Editing a nanobody against an alphaproteobacterial DNA primase

The target is DNA primase from Alphaproteobacteria, possibly a single domain of it: MRLMLIAALSTLPLSATAQNPICAPTGEIVARAVEARKDGQEAPQAIKVISADMTGEMAPYEPAVQPLVDWVYTLDEGQLAEDVAGSYVTQCEAQ

The starting nanobody, numbered sequentially like the target, is: DVQLQASGGGSVQAGGSLRLSCVASQNVSKFFFIGWYRQVPGSQRERVALIMLPMIYYAGSVEGRFTISRDNAKNSIYLQMNNLKPEDSAVYYCRATPSSPYWGQGTQVTVSS

All structures and binding effects described here are computed, not measured.

The first mutant, F32P+L53P+S99L, is predicted to strengthen binding greatly. In the binder's CDR3, S99 has no lasting contact, whereas L99 lies against target W71 and S87 and hydrogen-bonds to Q91 through its backbone. In CDR1, P32 keeps the phenylalanine's contacts with target W71 and Y88 but loses Q91. In CDR2, P53 trades W71 and a backbone bond to Y88 for target A64 and P67. The pose shifts, and binder K30 loses its salt bridge to target D76. Stiffer loops and added hydrophobic burial may both help, though neither is isolated. This mutant becomes the parent sequence.

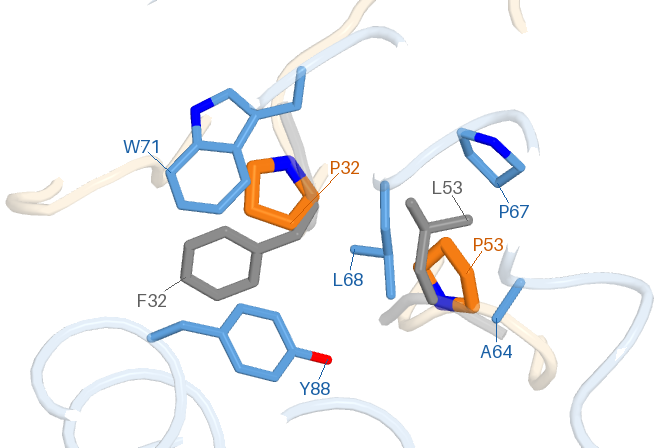
L53P and F32P near target A64, P67, W71 and Y88, with the old binder laid onto the new pose, old side chains gray, new ones orange and target residues blue. Each close-up shows one of several predicted models, with close polar atoms joined by dashes; the description keeps to bonds found in a majority of the models.

L99D is predicted to be severely damaging, and yields no reliable model of the complex. Leucine's contacts with target W71 and S87 suggest why: a carboxylate is costly to strip of water and poorly suited to replace a hydrocarbon against an indole ring.

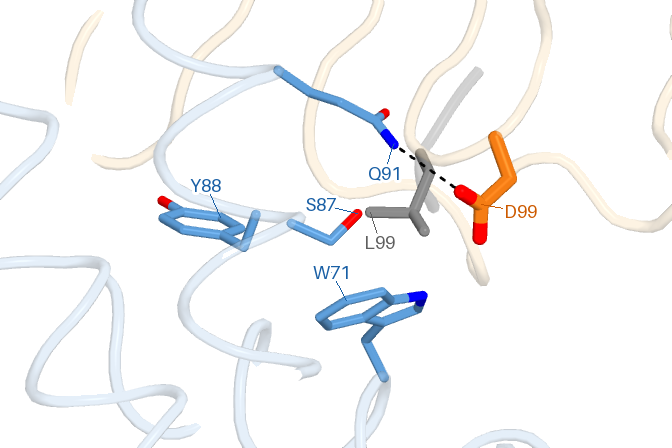
L99D beside target W71, S87, Y88 and Q91.

K30S+P32Y+P53L is far inferior by the score. Binder Y32 reaches target Q91, while S30 and L53 form backbone hydrogen bonds to W71 and Y88, respectively. However, the pose shifts and binder F33 leaves target Y88 and C92. The new bonds apparently do not make up for replacing the prolines and disturbing this packing.

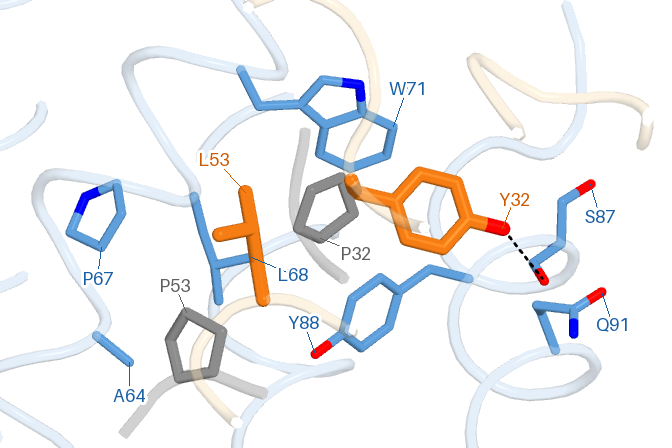
P32Y and P53L among target A64, P67, W71, Y88 and Q91.

P32L+P53M+Y57T brings a large predicted loss. Binder L32 adds a contact with target L68, but M53 keeps only P67, and T57 lacks the tyrosine's hydrogen bond to target N20. Binder P54 also slips off target Y61. The weakened CDR2 contacts or the removal of the prolines could be responsible.

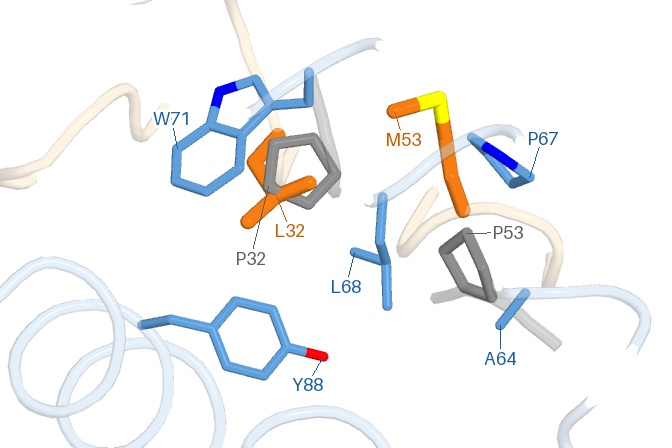
P32L and P53M near target A64, P67, L68, W71 and Y88.

With N27P+K30L+L50H, binding is predicted to weaken sharply, and no placement is trustworthy. In the parent sequence, N27 rests against target T74, K30 grazes the surface around D70 and W71, and L50 brushes Q95. Such light contacts do little to explain so large a change.

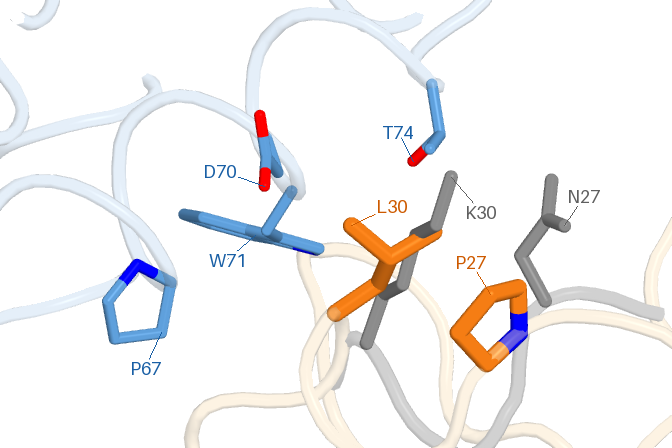
K30L and N27P near target P67, D70, W71 and T74.

M52F+P54E+T97P is also predicted to be very damaging, leaving the binding mode unresolved. Binder M52 normally meets target I22, C92 and Q95, and T97 meets Q91. Binder P54 occupies a largely nonpolar patch formed by target I22, Y61, P63 and A64. A charge there is a plausible liability, although the other edits may contribute.

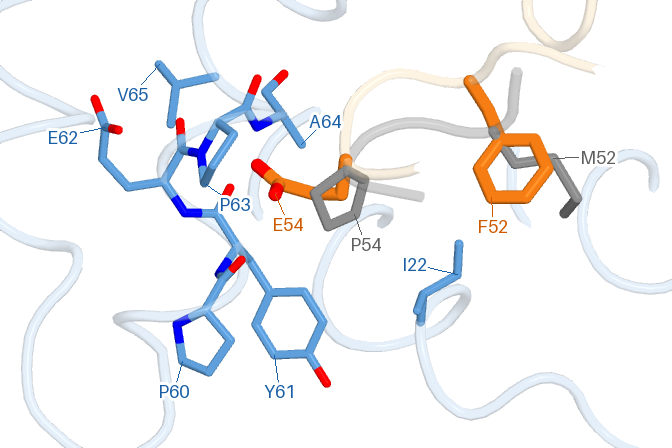
P54E and M52F near target I22, Y61, P63 and A64, with the mutant laid onto the earlier pose.

N27Q+K30R+P32L is inferior by the score. Binder R30 takes over the contact with target T74 that Q27 gives up, and its backbone bonds to W71. L32 again reaches target L68, but the pose moves, separating binder P53 from target A64 and binder P54 from Y61. Gains in CDR1 seem to come at the expense of CDR2.

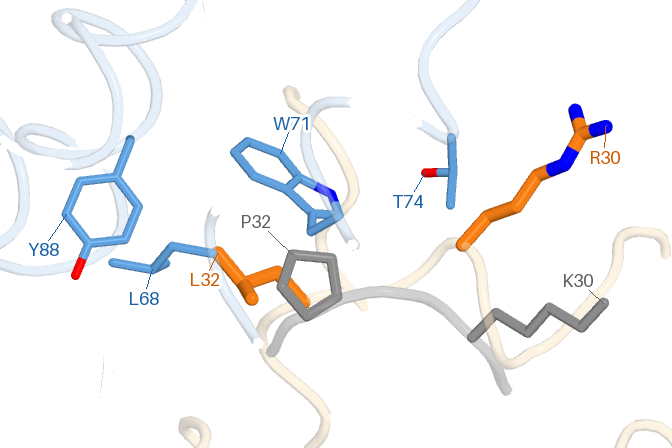
K30R and P32L beside target L68, W71, T74 and Y88, with the old binder laid onto the new pose.

For P32L+F33W+Y57N, the predicted loss is large. Binder W33 touches the same target residues as the phenylalanine, Y88, Q91, C92 and Q95, so its larger ring finds no new partner. L32 adds target L68, while N57 loses the hydrogen bond to N20 and binder N27 leaves T74. The leucine's extra contact has yet to accompany an improvement.

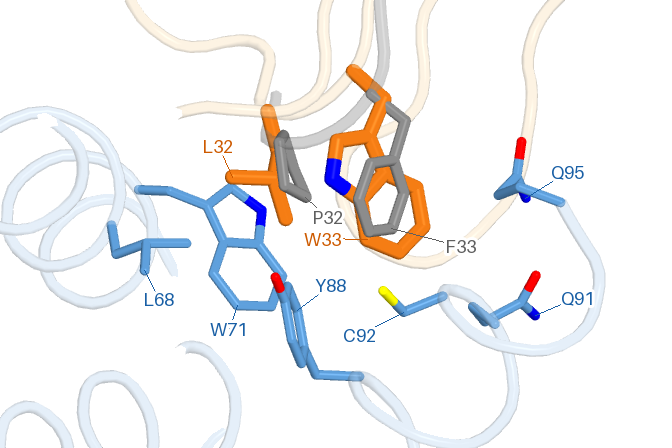
F33W and P32L against target L68, W71, Y88, Q91, C92 and Q95.

P32F+Y57E+L99F is predicted to weaken binding. Binder F99 keeps the backbone bond to target Q91 but exchanges W71 for L75, Q79 and V84, and F32 extends to target P67 and L68. E57 loses target N20, and binder M52 parts from C92 and Q95. The aromatic rings find new surface, but perhaps only by displacing the binder.

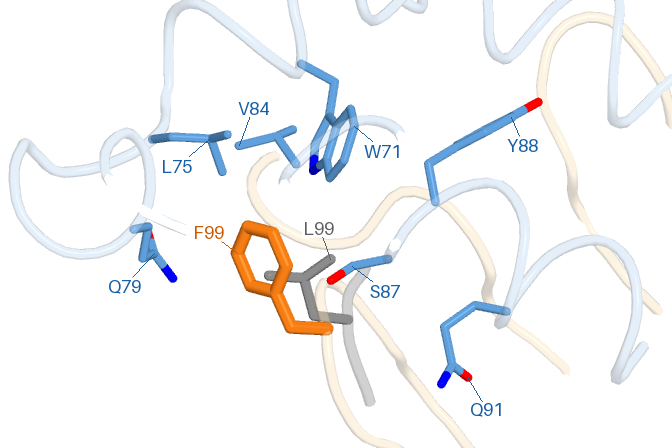
L99F among target W71, L75, Q79, V84, S87 and Q91.

P32E+T97G+L99V ranks as far inferior by the score, with no dependable docking. It puts a charge where the binder met target W71 and Y88, removes the side chain that touched Q91, and shortens the leucine beside W71 and S87. Any of these could undermine the interface.

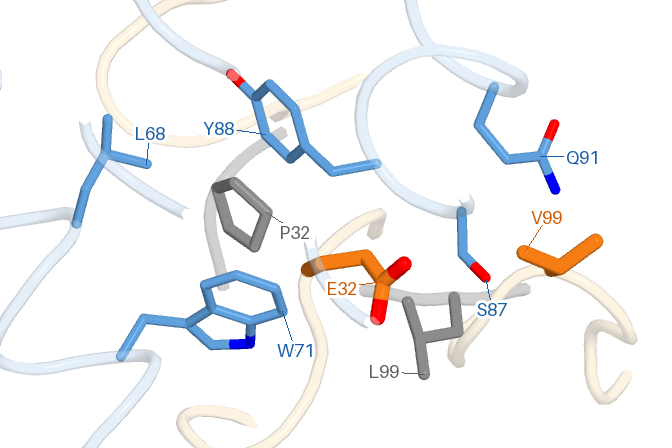
L99V and P32E near target W71, S87, Y88 and Q91.

P32I+R95L+L99T gives a large predicted loss. Binder I32 adds target L68, but the smaller, more polar T99 retains only W71, losing S87 and the backbone bond to Q91. Leucine at binder position 95 cannot reproduce the arginine's hydrogen bond to target Q95. These CDR3 losses and a shifted pose probably outweigh the added packing.

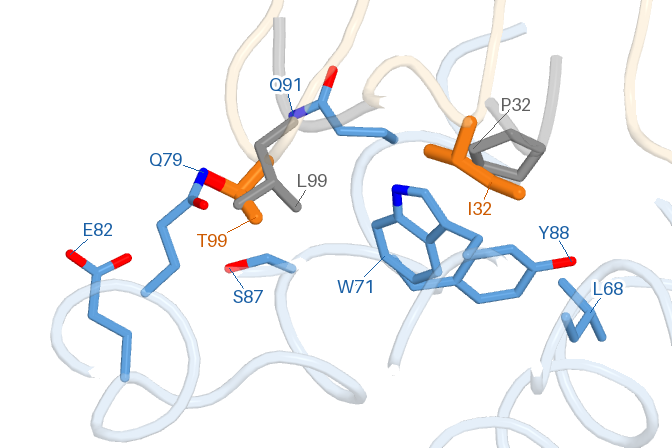
L99T and P32I near target L68, W71, S87, Y88 and Q91.

P54L+I56T+S100G is predicted to be advantageous. Binder L54 keeps the proline's contacts with target Y61, P63 and A64, though not I22, while positions 56 and 100 have no lasting contact before or after. Elsewhere, binder R47 gains a hydrogen bond to target Q95, L50 settles against the same residue, and P53 moves from target A64 to Y88. Leucine may fit the nonpolar patch better, but the edits are not separated. All three enter the parent sequence.

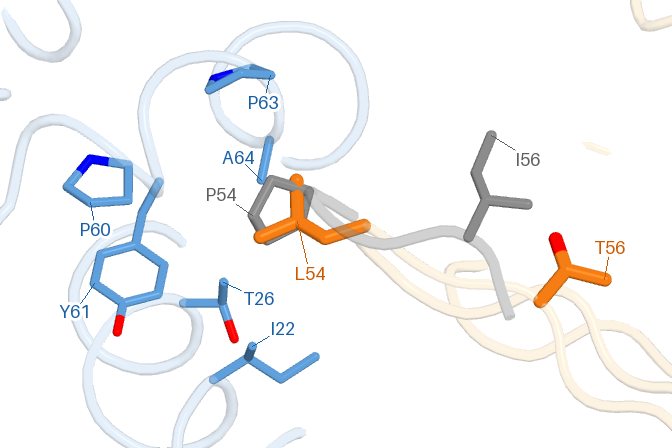
P54L and I56T near target I22, Y61, P63 and A64.

F33R+M52W+L54F is predicted to weaken binding greatly, and the complex cannot be modelled with confidence. Arginine replaces the binder ring lying against target Y88, Q91, C92 and Q95, while bulkier groups enter CDR2 beside target Q95 and the Y61 patch. Buried charge and crowding are both possible causes.

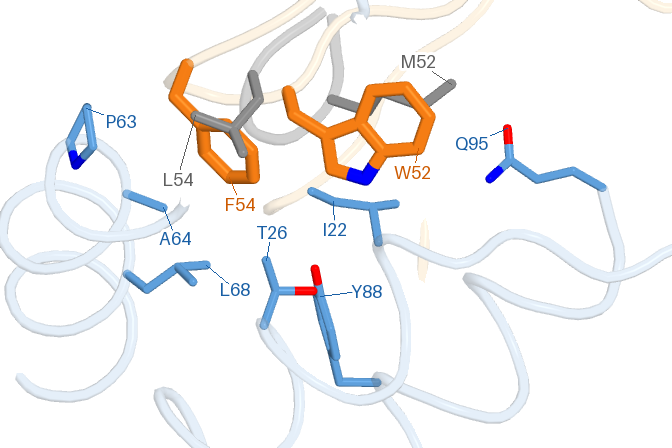
L54F and M52W near target I22, P63, A64, Y88 and Q95.

K30R+P32E+T97S produces a large predicted loss. The binder adopts a different pose, in which E32 abandons target W71 and Y88 to hydrogen-bond with N20 and touch I22. Neither R30 nor S97 holds a lasting contact. The aromatic site appears unsuited to glutamate, as the earlier mutant carrying it also suggests.

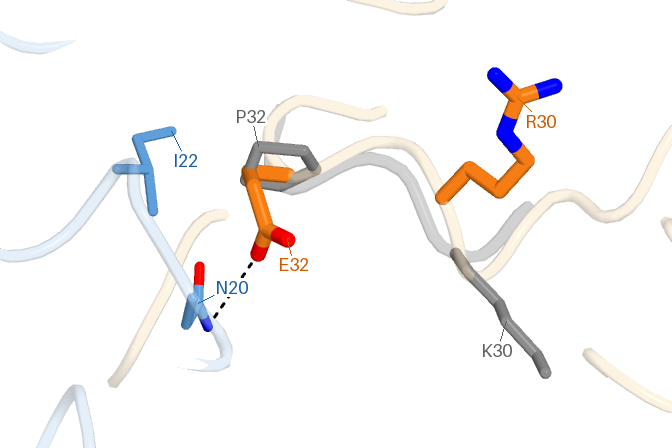
P32E and K30R with target N20 and I22, the old binder laid onto the new pose.

L54S is far inferior by the score and has no convincing placement. This single edit shows that binder position 54 matters. Proline and leucine both cover target Y61, P63 and A64, which a small, polar serine presumably cannot do.

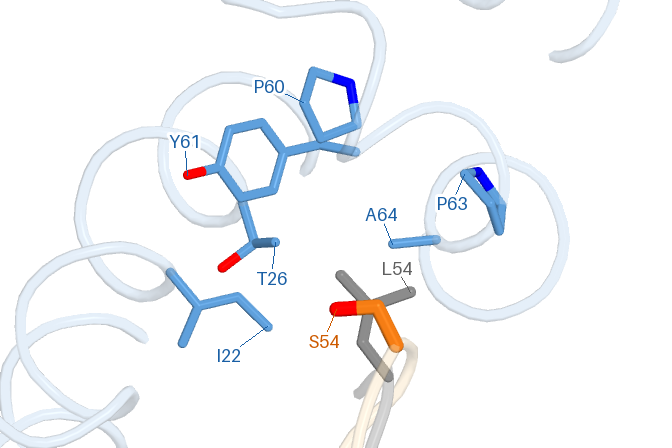
L54S beside target I22, Y61, P63 and A64.

P32F is predicted to be severely damaging, with no reliable pose. Phenylalanine meets target W71 and Y88 in the starting design, so it is not chemically incompatible with them. In the edited binder, however, proline's compactness or its restraint of the backbone seems necessary, in keeping with every other replacement tried here.

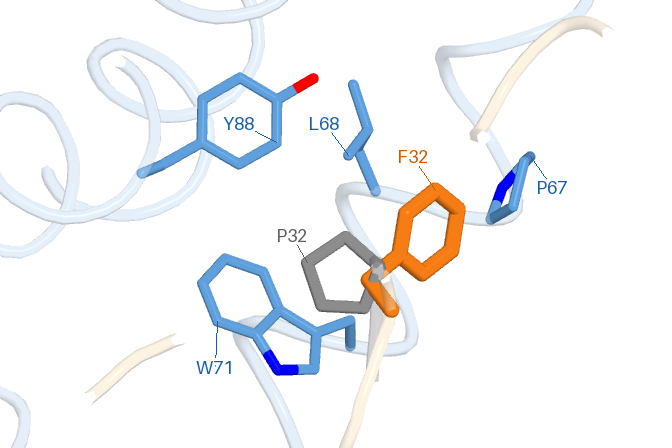
P32F near target P67, L68, W71 and Y88.

K30R is superior by the score. Like lysine, the binder's arginine only skims target W71 and T74, and it also brushes D70. Its broad guanidinium group may suit this acidic edge, but no salt bridge appears and the contacts do not fully explain the gain. The earlier losses in mutants containing R30 therefore probably arise from their other edits. R30 joins the parent sequence.

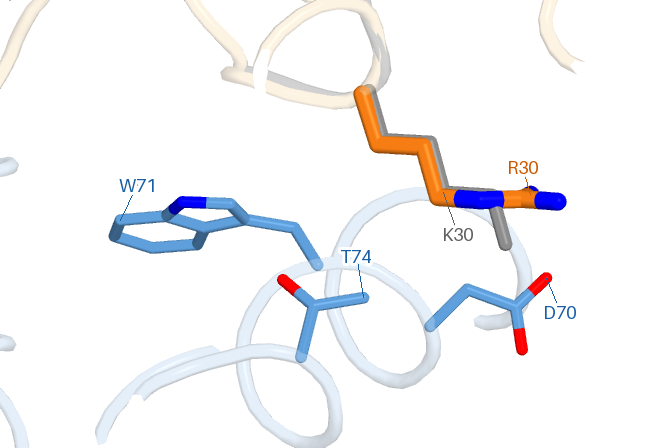
K30R beside target D70, W71 and T74.

P32L+F33V+P53R is predicted to weaken binding drastically, leaving the pose uncertain. All three binder positions touch target Y88 in the parent sequence. Removing both prolines, shrinking the ring and introducing a charge probably dismantles this cluster.

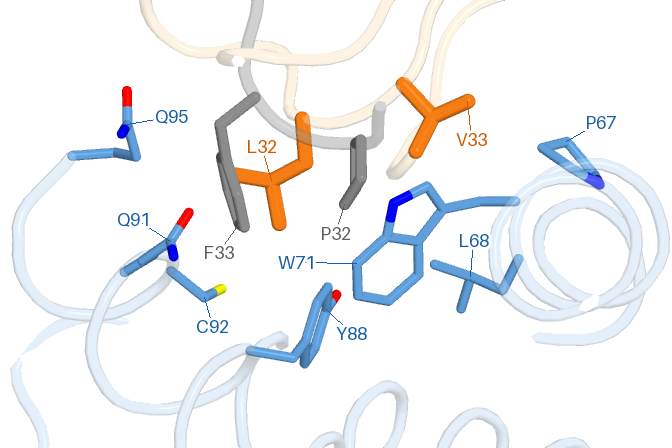
P32L and F33V near target W71, Y88, Q91, C92 and Q95.

The best design carries K30R+F32P+L53P+P54L+I56T+S99L+S100G. It is far superior to the start by the score, and its interface is predicted with confidence: DVQLQASGGGSVQAGGSLRLSCVASQNVSRFPFIGWYRQVPGSQRERVALIMPLMTYYAGSVEGRFTISRDNAKNSIYLQMNNLKPEDSAVYYCRATPLGPYWGQGTQVTVSS

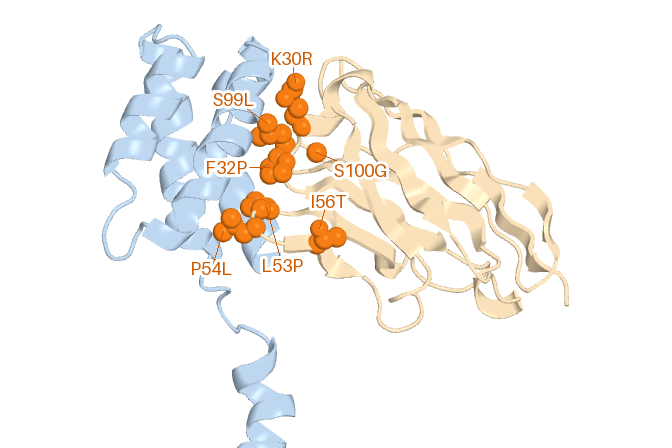
The whole final complex, with the target pale blue, the binder pale orange and side chains that differ from the start as orange spheres.

The predictions favor a binder that covers target W71 and Y88 with closely fitting nonpolar side chains. Binder F31, P32, P98 and L99 surround W71, while P32, F33, P53 and P98 meet Y88. Position 32 favors proline, and position 99 favors leucine, which in the final model also reaches target L75, Q79, E82 and V84. Position 54 needs a nonpolar side chain, with leucine the best supported, against target Y61, P63 and A64. Phenylalanine at 33 and proline at 53 are worth keeping, although they were changed only alongside other edits.

At the rim, the predictions favor arginine at binder position 30, and the model retains hydrogen bonds from binder R47 to target Q95 and from binder Y102 to target Q79. They argue most clearly against aspartate at binder position 99, serine at 54 and a return to phenylalanine at 32. Combined edits also caution against charges at 32, 33, 53 and 54, and against larger side chains that gain a local contact while shifting the rest of the binder.